# Designing a minibinder against a Mucorales ferroxidase

The target is a ferroxidase from Mucorales fungi, possibly one domain of a larger protein.

Target sequence: MVQTKDLLDSYRLETDECNYFQRAIILNNTPYDLTIEDYHRLSDKTMDNMVEMLEAIGDETNLNGFDVEYSQGVMTLKLGANGTYVINKQPPNKQIWVSSPKSGPKRYDYDIKYHRWFYHRDNHTLDELLNAELSDILQQKVDLLEGIEHD

Starting minibinder, 64 residues: MEYEEKENVDLEELIKNATLGKAIHYVDDYTIIMLLYKDEDTGEEKDAVIILDKDGKVRSFFEK

Here is the predicted structure of the unmutated complex.
């Protein structure tokens, strides 16, 4: 007897859509169930580096209303009339969540092999999103996270 | 733009039904609500961001 799960898997393969488990295969990497300790270490490193780089951008920008705050895993990036990003650690899901005033909600999973946070729907990375959107908003090149050296 | 003014949105019900994940952030006098839930009609996972103004009225609603 065909199980509902088997039928759904068939439909997802036909539509080029994969659930989270099959997405790991498409990404050509092994899914990991990160420990909460590794999740915090990796997400804290990402958030701390972003804050540092955004603060440097804020010191040089002419954009009225630019402000970066980060506390307790939640970053608020105010861009004046352009709106406010909220980027937060989401420990229950072991993700980083983004509220973009330009493109709406996104949630990112960490891939240990590539050392990047990936969006499950199209596999762009967190830095690709922010670099593209912030470069457009600030009218200057933004290059977050590219210069991070790993241990 | 994936937003609309929703006077009849039941925020409590949306938040209650966002069983796959939620986050609520207070920014100045605005509230940003981020929800992850499953659409009952399609079975798809949906992400939503709801922004409330200082009076608690829905100012923005993004859904994907």
């Amino acid at each position: 007897m065909v199980q509902t799960k088997d039928l759904l898997d068939s439909y997802r393969l036909e539509t080029d859509e994969c659930n989270y488990f099959q997405r790991a295969i498409i990404l050509n990497n092994t899914p990991y169930d990160l420990t909460i300790e590794d999740y915090h270490r990796l997400s804290d490193k990402t958030m701390d580096n972003m804050v540092e780089m955004l603060e440097a951008i804020g010191d040089e920008t002419n954009l009225n209303g630019f402000d970066v705050e980060y506390s307790q895993g939640v970053m608020t990036l105010k861009l004046g009339a352009n709106g406010t990003y909220v980027i937060n650690k989401q420990p229950p899901n072991k993700q980083i969540w983004v509220s973009s005033p330009k493109s709406g909600p996104k949630r990112y999973d960490y891939d240990i092999k590539y050392h990047r946070w990936f969006y499950h729907r199209d596999n762009h990375t967190l830095d690709e999103l922010l670099n593209a959107e912030l470069s457009d908003i600030l009218q200057q090149k933004v290059d977050l996270l590219e210069g991070i050296e790993h241990d | 733009m994936e937003y609309e003014e929703k006077e009849n949105v039941d925020l409590e019900e949306l938040i209650k039904n966002a069983t796959l994940g939620k986050a609520i952030h207070y920014v100045d006098d605005y509230t940003i609500i981020m929800l992850l839930y499953k659409d009952e009609d399609t079975g798809e996972e949906k992400d939503a961001v709801i922004i409330l103004d200082k009076d608690g009225k829905v100012r923005s609603f993004f859904e994907k």

The target's site spans a face of strands, including Val74, Val86, Asn88 and Trp97, the stretch from Ser100 to Arg107, and a loop carrying Arg121.

All structures and binding verdicts here come from computation, not measurement. Each trial mutates the binder and is compared with the incumbent, the best design so far.

## Trial 1: M34V

What does valine do in the binder's second strand?

Prediction: The variant is expected to be a weaker binder. Met34 lies against target Trp97, Val98 and Ser99, whereas Val34 yields no reliable complex. A short, branched side chain probably lacks methionine's reach.

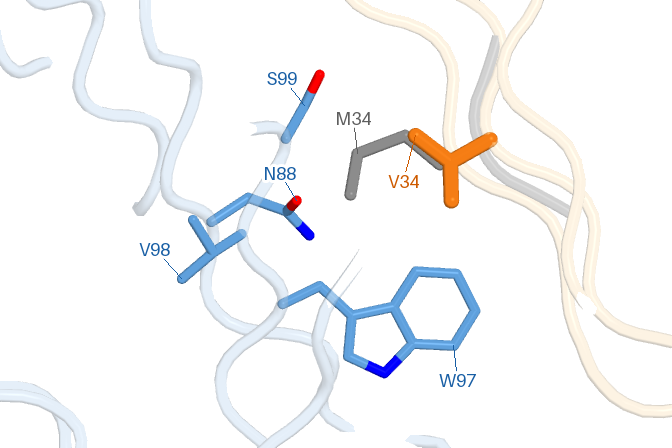
M34V overlaid on the earlier pose near target Trp97, Val98 and Ser99, with the old side chain gray, the new orange and target residues blue. Only one of the repeated predictions is pictured each time, with dashes for its possible hydrogen bonds; some don't hold up in repeat predictions, and the text doesn't count them.

## Trial 2: L36Q

How does glutamine fare further along that strand?

Prediction: A weaker binder is expected. Leu36 rests on target Trp97 and Arg107, but with Gln36 the binder cannot be placed confidently. A polar amide may sit poorly against the tryptophan ring.

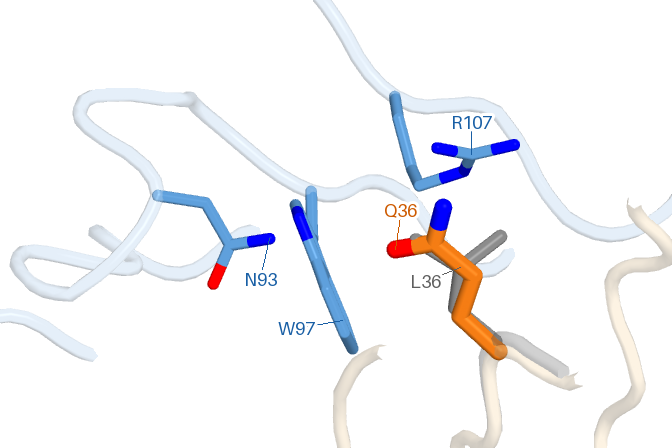
L36Q near target Trp97 and Arg107.

## Trial 3: A23S, H25I, V27F

What follows from mutating three first-strand positions?

Prediction: The combination is expected to be a weaker binder. In the incumbent, Ala23 touches target Trp97 and Val27 touches Thr76, while His25 covers Val74, Val86 and Asn88 and hydrogen-bonds to the last. The variant's placement is uncertain, and no single mutation can be blamed.

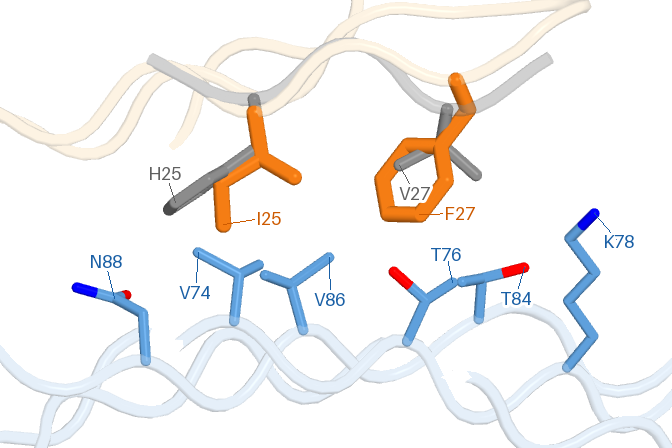
H25I and V27F overlaid near target Val74, Thr76 and Val86.

## Trial 4: V27Q

Does position 27 take glutamine?

Prediction: This design is expected to bind more weakly. Val27 meets target Thr76, while Gln27 gives no dependable pose. Valine's compact shape and preference for strands may both matter.

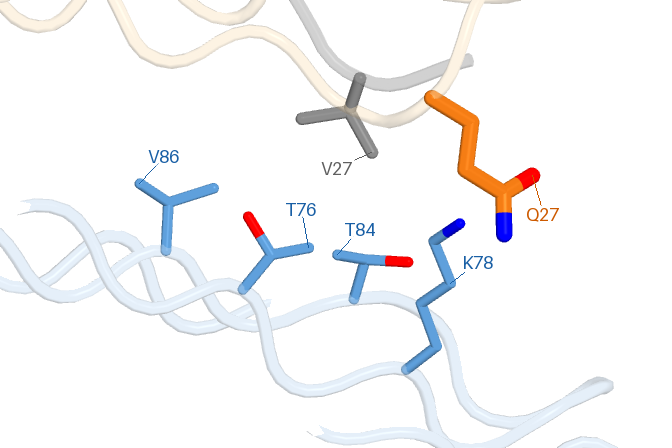
V27Q overlaid near target Thr76 and Lys78.

## Trial 5: H25Q

Can an amide stand in for the histidine ring?

Prediction: Expect a weaker binder. Glutamine could in principle replace His25's hydrogen bond to target Asn88, yet no convincing complex emerges. Hydrogen-bonding ability alone seems insufficient.

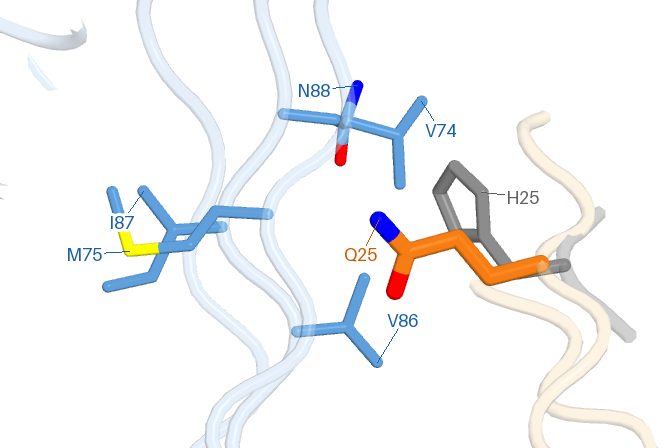
H25Q overlaid near target Val74, Val86 and Asn88.

## Trial 6: H25L

What about leucine at the same position?

Prediction: It too is expected to be a weaker binder. Leucine might seem suited to target Val74 and Val86, which His25 contacts, but the pose is again uncertain. Hydrophobicity alone does not appear to suffice either.

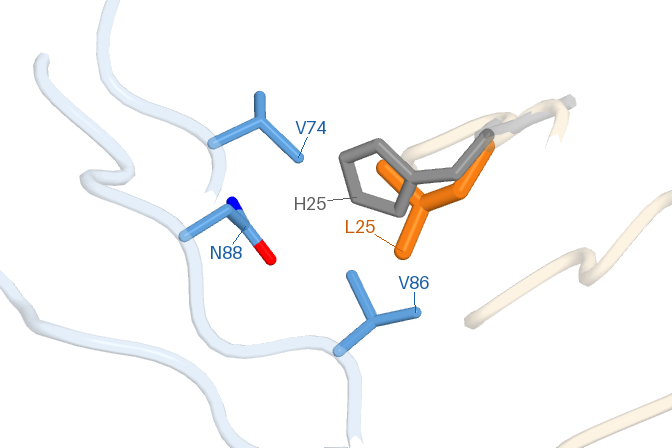
H25L overlaid near target Val74, Val86 and Asn88.

## Trial 7: L36A

What happens when position 36 shrinks?

Prediction: The variant is expected to be a stronger binder and becomes the incumbent. Ala36 keeps leucine's contacts with target Trp97 and Arg107, and binder Met34 now reaches Pro105. A small nonpolar group may let the surfaces settle together in a way neither leucine nor glutamine allows.

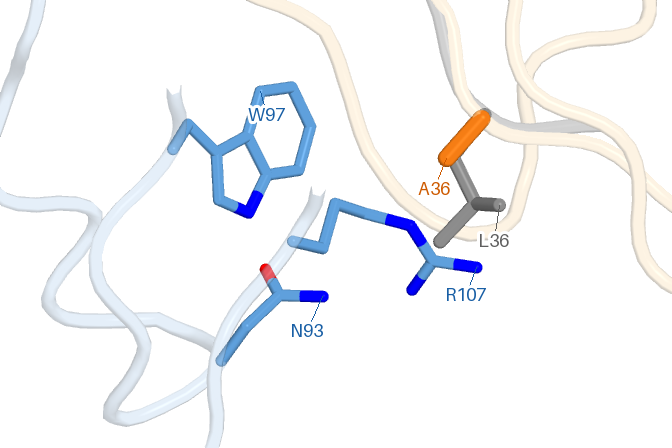
L36A near target Trp97 and Arg107.

## Trial 8: L20H

How does histidine fare early in the first strand?

Prediction: A weaker binder is expected. His20 retains leucine's backbone hydrogen bond to target Asn93, but binder Met34 loses touch with Pro105. The cost may be indirect, since the local contact is unchanged.

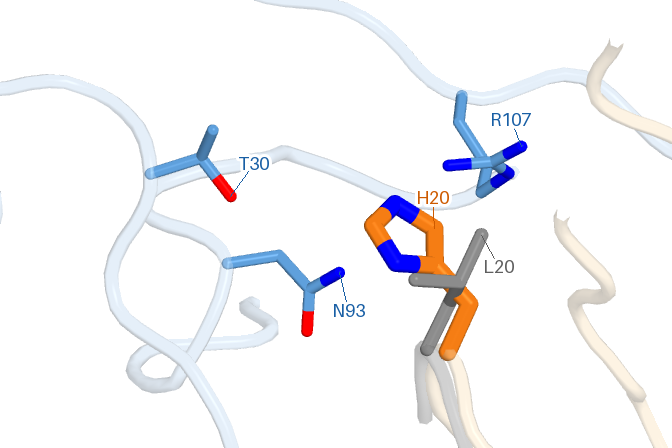
L20H near target Asn93.

## Trial 9: H25F, I32N, F62H

What do mutations on three different strands do?

Prediction: Together they are expected to make a weaker binder. Phe25 covers the same target residues as histidine without the hydrogen bond to Asn88. Asn32, like isoleucine, only grazes Val86, and His62 brushes Gly104 and Pro105, where phenylalanine sat closely. Binder Tyr30's hydrogen bond to target Thr84 and Met34's contact with Ser99 also disappear. These losses cannot be weighed separately.

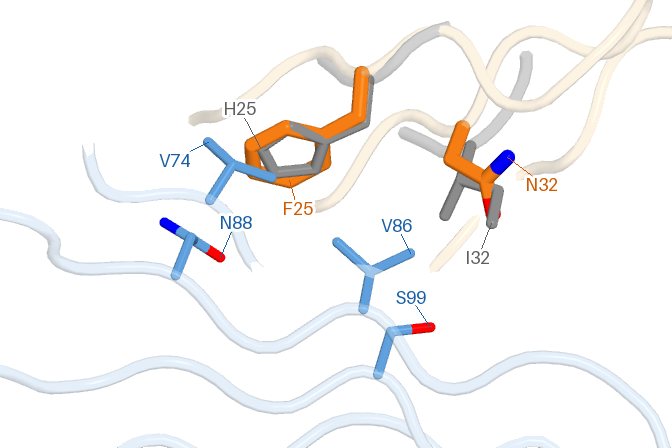
H25F and I32N near target Val74, Val86, Asn88 and Ser99.

## Trial 10: D28Y, M34F, D47Y

How does the binder respond to three aromatic rings?

Prediction: It is expected to be a far weaker binder, with no trustworthy pose. The mutations remove the acids behind salt bridges from Asp28 to target Lys78 and from Asp47 to Arg107 and Arg121. They also replace flexible Met34 beside Trp97. Lost charge pairing and crowding are both plausible causes.

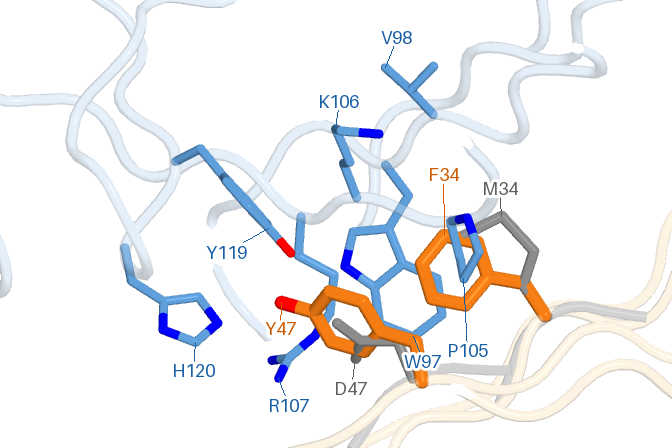
M34F and D47Y overlaid near target Trp97, Pro105 and Arg107.

## Trial 11: I32M, A48G, V49I

What comes of reshaping the second and third strands?

Prediction: A much weaker binder is expected, and the pose shifts. Met32 meets target Val86 more fully than isoleucine does, but Ile49 only skims Pro105, where valine rested. Residue 48 remains marginal, and binder Tyr30 loses its bond to Thr84. Glycine may loosen the strand, though nothing isolates that effect.

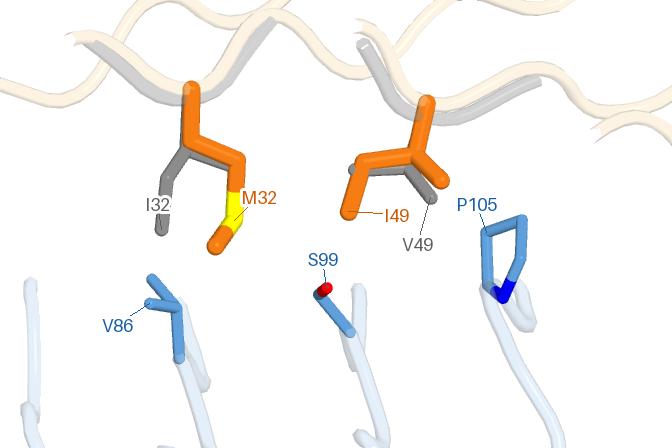
I32M and V49I near target Val86, Ser99 and Pro105.

## Trial 12: K64N

What does asparagine do at the binder's C-terminus?

Prediction: This is expected to be a stronger binder, and it takes over as incumbent. Lys64 puts a positive charge near target Lys106. Asn64 removes it and hydrogen-bonds to the backbone of Ser103 and Pro105, keeping the Pro105 packing and its own backbone bond to Arg121. These gains apparently outweigh losing binder Tyr30's bond to Thr84 and Asp47's salt bridge to Arg121.

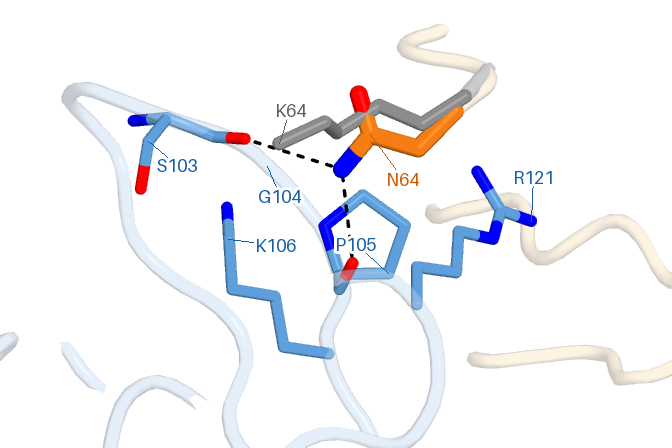
K64N near target Ser103, Pro105, Lys106 and Arg121.

## Trial 13: K22I

Does isoleucine at position 22 make a difference?

Prediction: Binding is expected to be about the same, so the incumbent stays. Both residues hydrogen-bond to target Gln90 through their backbone, which may explain the tolerance.

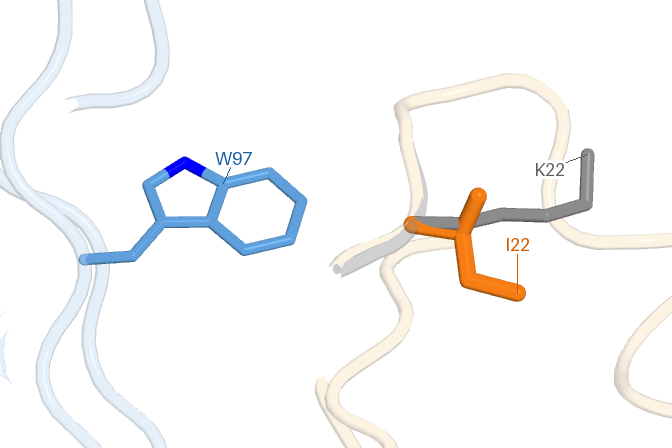
K22I near target Trp97.

## Trial 14: H25N

How does asparagine compare with histidine?

Prediction: A comparable binder is expected, and the incumbent stands. Asn25 keeps target Val74 and Val86 but loses Asn88, while binder Asp47 regains its salt bridge to Arg121. The Asn88 hydrogen bond thus seems dispensable here. Why glutamine and leucine fare worse, albeit in an earlier design, is unclear from the contacts.

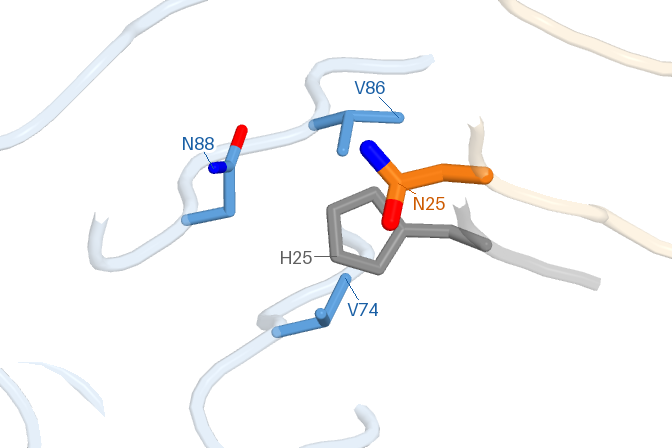
H25N near target Val74, Val86 and Asn88.

## Trial 15: K22I, H25N, F62M

What happens when those two mutations join F62M?

Prediction: The trio is expected to be a stronger binder and becomes the incumbent. Ile22 and Asn25 make the same contacts as they do singly. Met62 keeps phenylalanine's contacts with target Ser103 and Gly104 but gives up Pro105. Binder Ile32 settles on Val86, Asp47 pairs with Arg121, and Val27 leaves Thr76. Since the first two mutations are neutral alone, F62M may drive the gain, but it could depend on them.

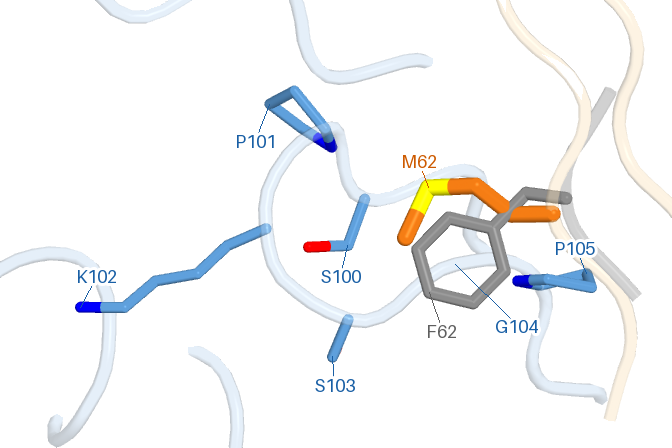
F62M near target Ser103, Gly104 and Pro105.

## Trial 16: E45V

What does valine do at position 45 of the third strand?

Prediction: Expect a weaker binder, leaving the incumbent in place. Val45 keeps the backbone hydrogen bond to target Arg121 but cannot form glutamate's salt bridge with Arg107. Binder Asp47 also loses its bridge to Arg121, suggesting that the two acids work together.

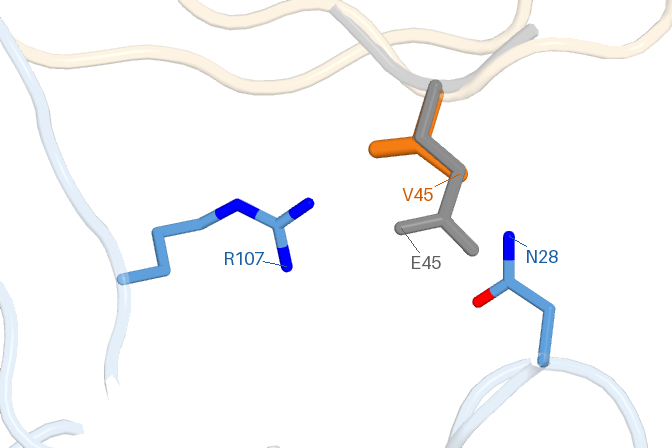
E45V near target Arg107.

## The resulting design

The best design comes from trial 15 and carries K22I, H25N, L36A, F62M and K64N. Its interface is modelled confidently, and it is expected to be a far stronger binder than the start.

Final sequence: MEYEEKENVDLEELIKNATLGIAINYVDDYTIIMLAYKDEDTGEEKDAVIILDKDGKVRSFMEN

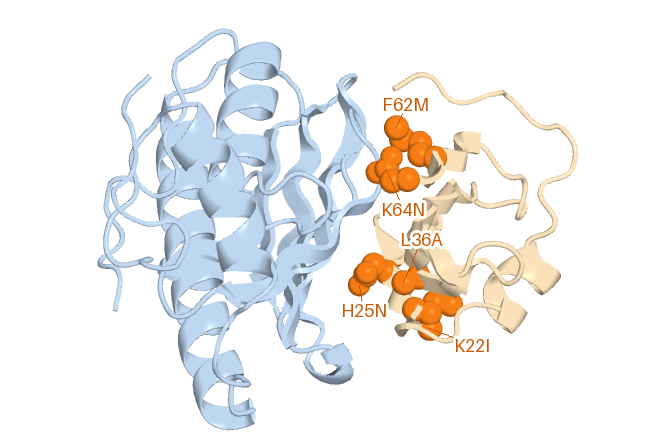
The final complex, with the target pale blue, the binder pale orange and side chains that differ from the start as orange spheres.

## What this target wants

The predictions favor a nonpolar center against target Trp97: flexible methionine at binder position 34, small alanine at 36, and the original Ala23. Around the target's Ser103 to Pro105, they favor Val49, Met62 in its tested combination, and a neutral hydrogen-bonding Asn64.

They also favor acids facing the target's positive charges, with binder Glu45 and Asp47 at Arg107 and Arg121, and Asp28 at Lys78. Only Glu45 is tested alone. Over target Val74 and Val86, histidine or asparagine serves at binder position 25. Positions 20 and 22 contribute backbone hydrogen bonds, although only 22 tolerates the substitution tried.

The predictions argue against valine at 34 or 45, glutamine at 25, 27 or 36, leucine at 25, histidine at 20, and a positive charge beside target Lys106.